# Reading a minibinder interface on a FAR1 domain

The target, a FAR1 domain-containing protein from Triticum urartu: MFKPYVGMKFGSLAEAYDFYNTYSWVLGFSIRNGDNFVNVKDIQTMQEYKCQCSGINKNAIRSTTRCGCKAELRVHLNDCGEWYVKSFKEEHN

The starting design, a 90-residue minibinder: DEEERNEQFREALEAMIETLKELGDDEEGAKKALEALKNLSPDDAREFFKRITKALKRYFESGKSIKELSKEERLEVLREFEKILEKRNQ

The two are predicted to dock like this:
């Protein structure tokens, strides 16, 4: 079974997204953007992807849109211009 | 390393097709696609993954998992695999 692993590298953020989105799609959950970080040079250096049902959604009715899913992928941009998996939380619903 | 990563891309492609095969969607077409994927180099598998995810973008963004797609939608997904694999064979 394929899955992300810490240190896995991608040539772009889009490639990282597509890989994690495929992972979620096969396993039966959907993802959304979580936190991100843009440095002082206006370069995005971090992106988090989370299960659609995870956490608290400020615009959602709490009882109907939260499932407690903890699935998460966090990717960072390194000094070589490569995106890599910094952390991966495998648990999902 | 890049070989391990690129093998993950092949496995992702195989997982999508295997899931469709298990749901009973065009078993023969799925089997042919799986055989073609086994013959790709790691770099070709990464390139194919890039092309197929672009072709399937609307399904990825639908909010539905692969098992939640309609049968018609799942057959359309298999058609996209066939198109890209046929272009490579030409």
């Amino acid at each position: 079974m394929f899955k992300p692993y810490v240190g896995m590298k991608f040539g772009s953020l889009a490639e990282a997204y597509d890989f994690y989105n495929t992972y979620s799609w096969v396993l039966g959950f959907s993802i959304r953007n979580g936190d991100n970080f843009v440095n002082v040079k206006d370069i995005q250096t971090m992106q988090e992807y989370k299960c659609q049902c995870s956490g608290i959604n400020k615009n959602a009715i709490r009882s109907t849109t939260r499932c407690g899913c903890k699935a998460e992928l966090r990717v960072h941009l390194n000094d070589c211009g490569e995106w890599y998996v910094k952390s991966f939380k495998e648990e999902h619903n | 390393d890049e070989e391990e990563r690129n093998e993950q891309f092949r496995e992702a492609l195989e997982a999508m097709i295997e899931t469709l095969k298990e749901l009973g969607d065009d078993e023969e077409g799925a089997k042919k696609a799986l055989e073609a994927l086994k013959n790709l180099s790691p770099d070709d598998a990464r390139e194919f993954f890039k092309r197929i995810t672009k072709a399937l973008k609307r399904y990825f963004e639908s909010g539905k998992s692969i098992k939640e797609l309609s049968k018609e939608e799942r057959l359309e997904v298999l058609r996209e695999f066939e198109k890209i694999l046929e272009k490579r064979n030409q």

The site centres on a helical stretch of the target, from Glu15 to Val26, flanked by Phe2, Met8 and Phe10. Binder helices 1 and 3 lie against it, while a binder loop and helix 4 meet target Trp25. No experiments stand behind these structures or binding outcomes; all are computed predictions.

Every substitution is in the binder. Each variant is built on, and compared with, the best design so far, called the incumbent.

## Helix 1, helix 3 and the loop

Calculations indicate that p.Phe9Tyr with p.Ile66Phe disfavors complex formation. Tyr9 gains a hydrogen bond to target Glu15 but leaves target Phe10. In the binder loop, Phe66 still rests on target Trp25 but lacks the backbone hydrogen bond that Ile66 makes. Either loss may outweigh the new bond.

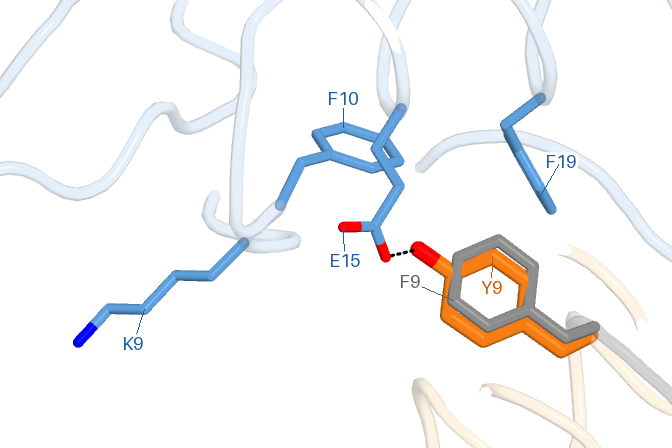
The p.Phe9Tyr site near target Phe10, Glu15 and Phe19, with the old side chain gray, the new one orange and target residues blue. Here and below, any dashes link polar atoms that lie close in one sampled model; the text follows the consensus of the predictions, so the two can differ.

Placing p.Arg5Lys and p.Phe49Met in the binder likely makes it a far poorer binder than the incumbent. No reliable pose emerges. In the incumbent, Arg5 touches target Met8 and hydrogen-bonds to the backbone of target Lys9, while Phe49 covers target Asp18, Phe19 and Thr22. Flexible methionine may replace that broad ring poorly, though lysine could also be responsible.

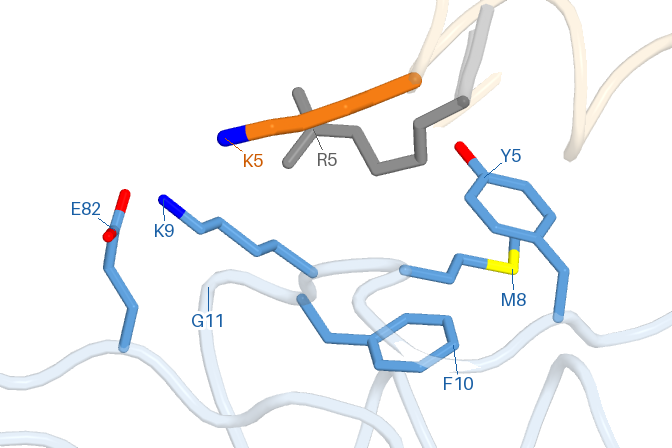
The p.Arg5Lys site near target Met8, Lys9 and Glu82.

The binder with p.Ala15Val and p.Lys64Met is predicted to underperform the incumbent by far. Its placement on the target is uncertain. Binder Ala15 lies against target Phe2 and Val26, where branched valine may not fit. Binder Lys64 bonds to target Trp25 through its backbone, so that contact does not explain a side-chain preference.

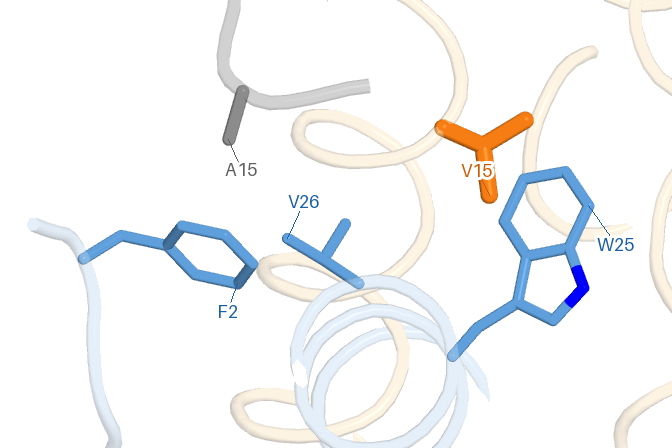
The p.Ala15Val site near target Phe2, Trp25 and Val26, with the variant laid onto the earlier pose.

The p.Phe9Val and p.Ser65Glu variant's modelled binding falls far below the incumbent's. The complex has no dependable arrangement. Valine is probably too short to span target Phe10, Glu15 and Phe19 as binder Phe9 does, and glutamate brings bulk and charge where binder Ser65 meets target Gly28.

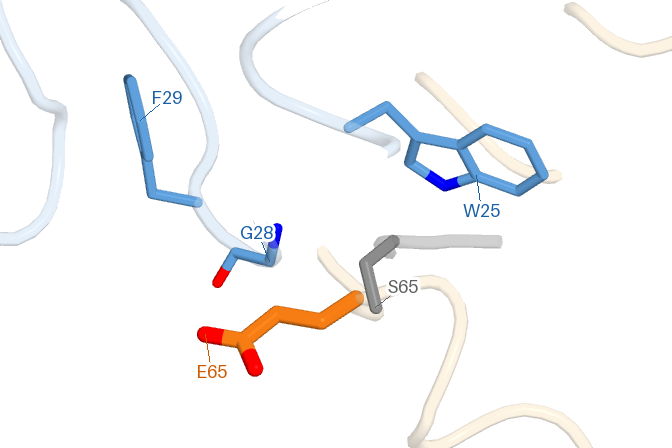
The p.Ser65Glu site near target Trp25, Gly28 and Phe29.

## Target Trp25 and the acidic edge

With p.Met16Ile and p.Ser65Gly in place, the binder is predicted to bind the target better. Ile16 keeps methionine's contacts with target Thr22 and Trp25, while Gly65 leaves target Gly28 and just grazes Trp25. Binder Gln8 also reaches target Tyr5, and binder Ala15 loses target Val26. A stiffer hydrophobic side chain or a more permissive loop backbone may help, but the two are not separated. This variant becomes the incumbent.

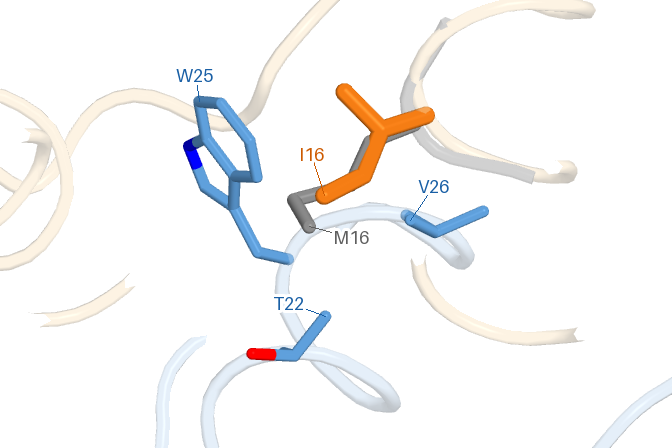
The p.Met16Ile site near target Thr22, Trp25 and Val26.

As long as p.Ala12Glu and p.Lys64Leu are included, the binder is expected to underperform the incumbent. Binder Ala12 touches only target Phe2; Glu12 adds target Phe19, Thr22 and Tyr23, hydrogen-bonding to the Tyr23 backbone. Leu64 retains the backbone bond to target Trp25. Extra contacts can carry a cost: the larger residue may crowd this aromatic patch, and binder Gln8 loses target Phe2.

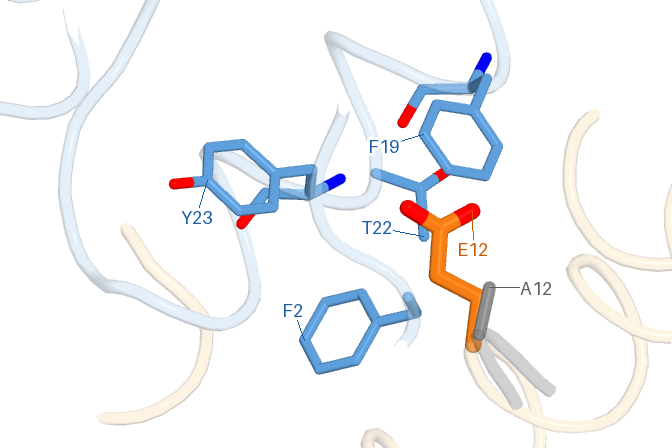
The p.Ala12Glu site near target Phe2, Phe19, Thr22 and Tyr23.

Calculations indicate that p.Arg46Ala with p.Thr53Leu disfavors the complex. Alanine removes the salt bridge from binder Arg46 to target Glu15, while Leu53 meets target Asp18 as threonine does. Binder Arg5 finds a salt bridge to target Glu82 but loses its backbone bond to target Lys9. Giving up a positive charge and a hydroxyl beside two acids plausibly worsens the match.

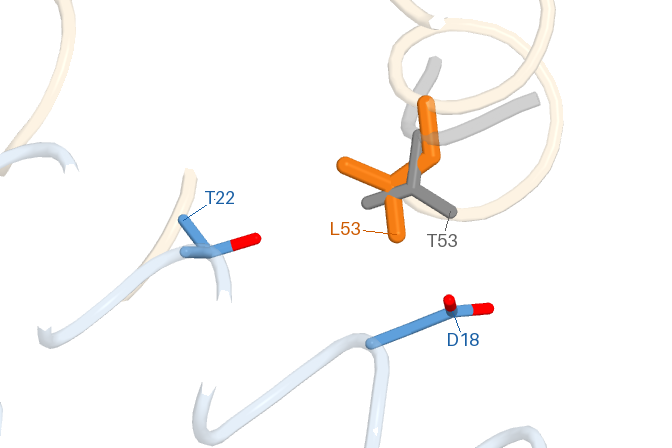
The p.Thr53Leu site near target Asp18 and Thr22.

Putting p.Lys64Ala and p.Ile66Asp in the binder likely gives much poorer binding than the incumbent's. The model cannot place it with confidence. Both original residues make backbone hydrogen bonds to target Trp25, and binder Ile66 also nestles against target Trp25 and Val26. A carboxylate probably suits that hydrophobic surface badly, although alanine may contribute.

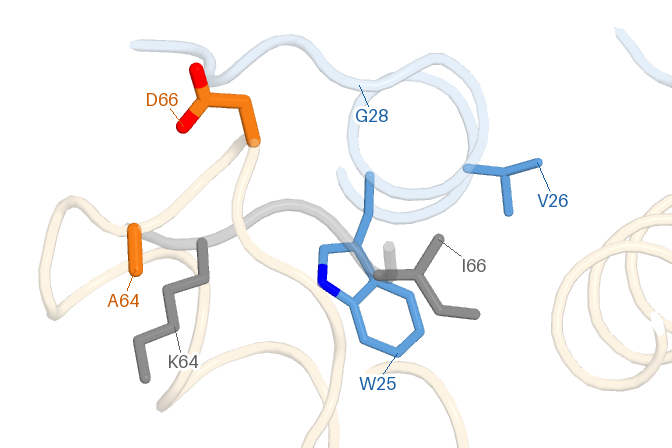
The p.Ile66Asp and p.Lys64Ala sites near target Trp25, Val26 and Gly28, with the variant laid onto the earlier pose.

The binder with p.Arg46Lys and p.Lys64Arg is predicted to underperform the incumbent. Lys46 preserves the salt bridge to target Glu15, and Arg64 the backbone bond to target Trp25, so these contacts do not explain the decline. Farther away, binder Arg5 loses target Met8 and binder Gln8 loses target Phe2.

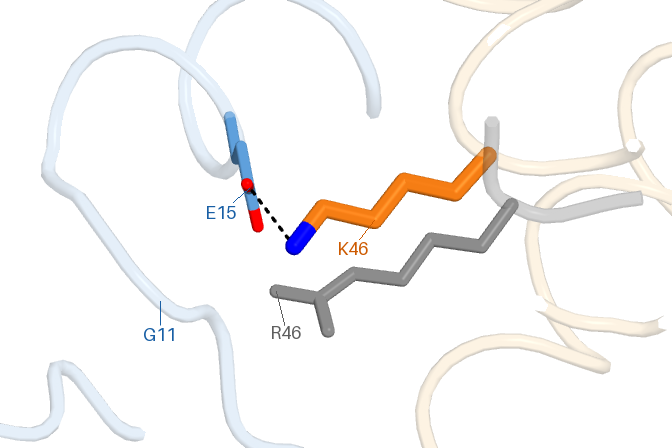
The p.Arg46Lys site near target Gly11 and Glu15.

## The target's aromatic surface

The p.Arg5Phe and p.Phe9Tyr variant's computed binding trails the incumbent's. Phe5 lies against target Lys9 and Phe10 but gives up arginine's hydrogen bonds to target Tyr5 and Lys9. Tyr9 only brushes target Lys9, Phe10 and Glu15, and leaves target Phe19. Both Tyr9 variants loosen contact with target Phe10, suggesting that the hydroxyl is hard to accommodate.

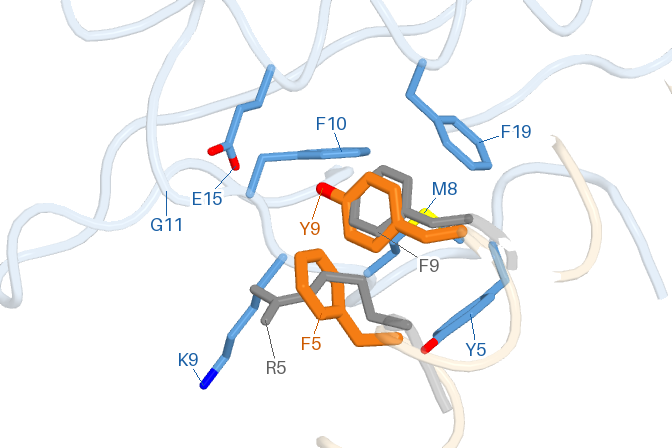
The p.Arg5Phe and p.Phe9Tyr sites near target Lys9, Phe10, Glu15 and Phe19.

With p.Ile16Leu and p.Val77Leu in place, the binder is predicted to bind much worse. Leu16 keeps target Trp25 but trades target Thr22 for Val26. Leu77 presses on target Trp25, which valine only skims, while helix 1 sheds contacts with target Phe2, Tyr5 and Met8. Reshaping the packing around the indole may shift the whole binder.

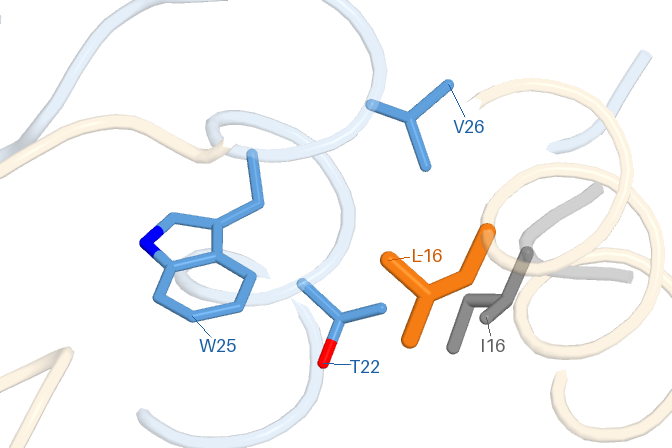
The p.Ile16Leu site near target Thr22, Trp25 and Val26.

As long as p.Phe49Ala and p.Lys64Ile are included, the binder is expected to fall far short of the incumbent. No trustworthy pose results. Alanine probably leaves a gap where binder Phe49 covers target Asp18, Phe19 and Thr22. Branched isoleucine might also strain the loop, where binder Lys64 bonds to target Trp25 through its backbone.

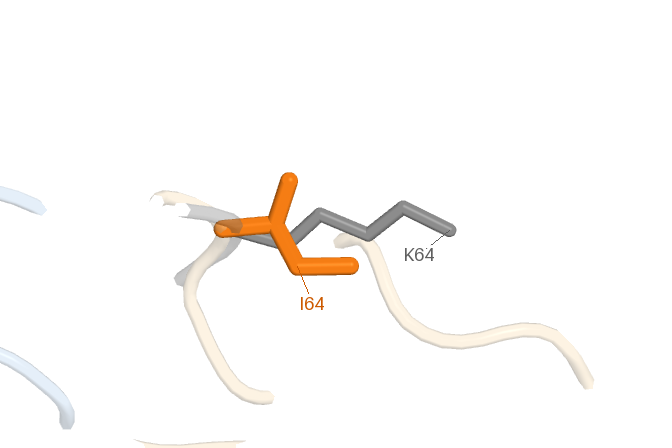
The p.Lys64Ile site, with the variant laid onto the earlier pose and no target residue close enough to draw.

Calculations indicate that p.Gln8Pro with p.Phe60Leu favors complex formation. Pro8 keeps target Tyr5, Met8 and Phe19, while giving up target Phe2 and a hydrogen bond to the backbone of target Lys3. Leu60 stays on target Trp25, and a backbone hydrogen bond to target Asn21 replaces phenylalanine's packing there. Binder Phe9 gains target Met8, and binder Val77 settles onto target Trp25. Compact nonpolar side chains may allow a closer fit, though neither substitution can be credited alone. This variant becomes the incumbent.

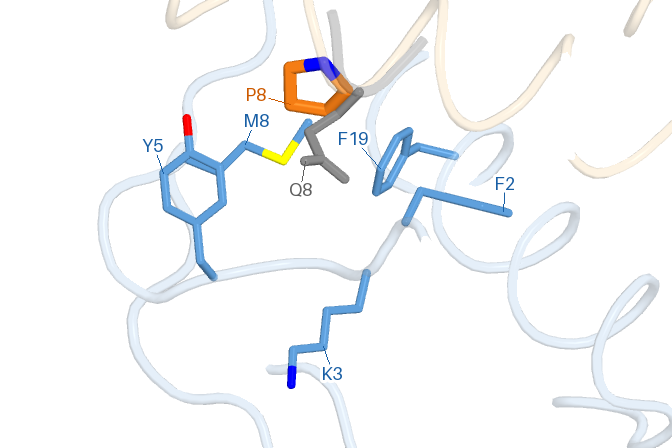
The p.Gln8Pro site near target Phe2, Tyr5, Met8 and Phe19.

## Target Glu15, Phe2 and the rim

Introducing p.Arg46Glu and p.Leu69Ile likely makes a poorer binder than the incumbent. Glu46 replaces the salt bridge to target Glu15 with two nearby negative charges. Binder position 69 has only glancing contact with target Trp25 before and after, so repulsion is the more plausible cause.

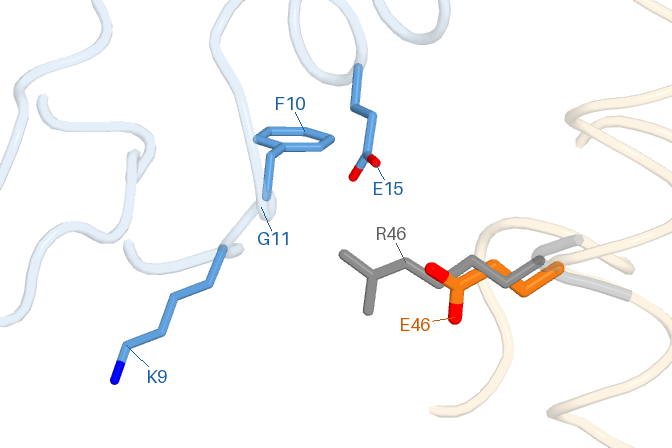
The p.Arg46Glu site near target Lys9, Phe10 and Glu15.

The binder with p.Ala12Val and p.Arg46Phe is predicted to underperform the incumbent. Val12 reaches beyond target Phe2 to Phe19 and Thr22, while Phe46 touches target Glu15 without pairing with its charge. Binder Phe9 loses target Met8 and Glu15, and binder Ile16 loses target Thr22. Crowding and the missing salt bridge could both matter.

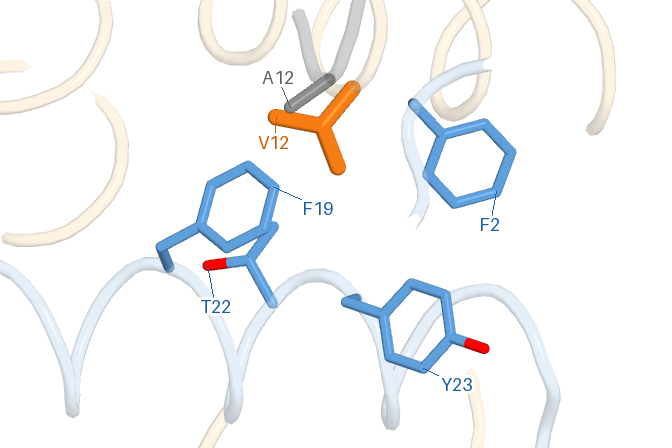
The p.Ala12Val site near target Phe2, Phe19, Thr22 and Tyr23.

The p.Glu11Asp and p.Ala12Val variant's modelled binding lies far below the incumbent's. Asp11 still touches target Phe2, and Val12 again adds target Phe19 and Thr22. The contacts do not account for so large a drop. Both residues favor helices less than those they replace, so helix 1 itself may suffer.

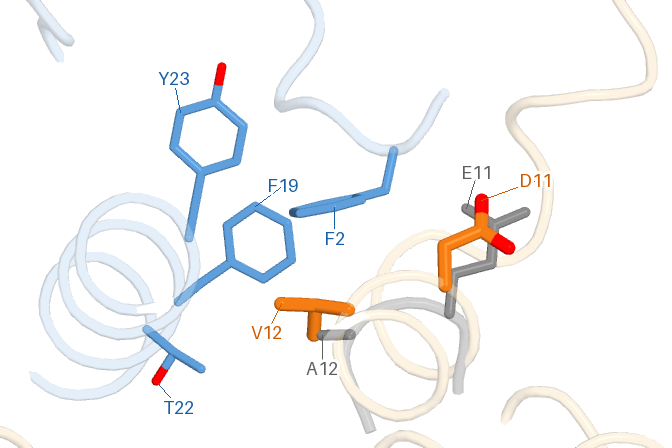
The p.Ala12Val and p.Glu11Asp sites near target Phe2, Phe19 and Thr22.

With p.Arg5Glu and p.Ile66Phe in place, the binder is predicted to bind worse. Binder Arg5 pairs with target Glu82, despite lying near positive target Lys9; Glu5 makes no lasting contact. Phe66 keeps its backbone bond and packing with target Trp25 but loses target Val26, and binder Val77 leaves Trp25. The lost charge pair or the bulkier ring may be responsible.

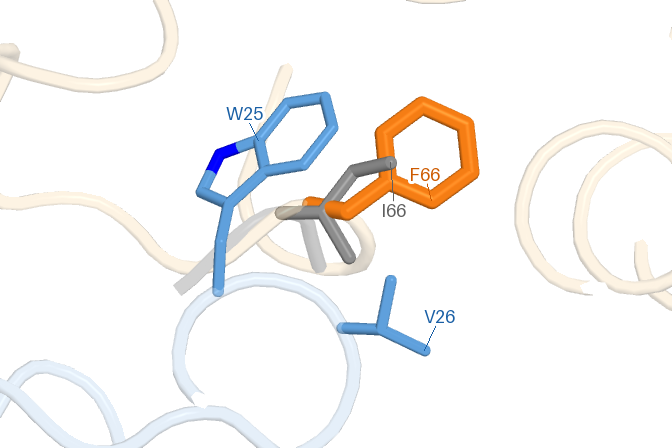
The p.Ile66Phe site near target Trp25 and Val26.

## The assembled interface

The best design carries p.Gln8Pro, p.Met16Ile, p.Phe60Leu and p.Ser65Gly. It is predicted to bind better than the starting design, with a confidently modelled interface.

Its sequence: DEEERNEPFREALEAIIETLKELGDDEEGAKKALEALKNLSPDDAREFFKRITKALKRYLESGKGIKELSKEERLEVLREFEKILEKRNQ

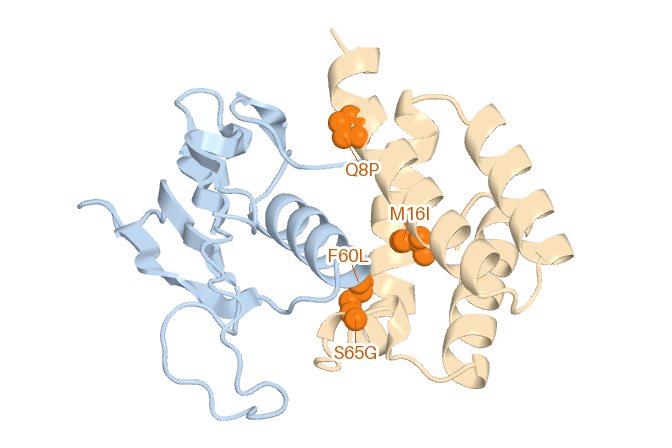
The whole final complex, with the target pale blue, the binder pale orange and side chains that differ from the start as orange spheres.

Because substitutions come in pairs, preferences at single positions remain inferences. The predictions favor phenylalanine at binder positions 9 and 49, flanking target Phe19, and compact Pro8 against target Tyr5 and Met8. Around target Trp25, they favor aliphatic Ile16, Leu60, Ile66 and Val77, with backbone hydrogen bonds from binder Tyr59, Lys64 and Ile66, and glycine at 65.

At the edges, they favor binder Arg46 opposite target Glu15 and binder Arg5 near target Glu82. Every variant replacing either arginine fares worse, even with lysine, as does every variant replacing binder Lys64. Beside target Phe2, binder positions 12 and 15 appear best left as alanine.

The predictions argue against shrinking the two phenylalanines, enlarging the two alanines, or putting acids at binder positions 5, 46, 65 and 66. They favor close shape and charge matching over simply adding contacts.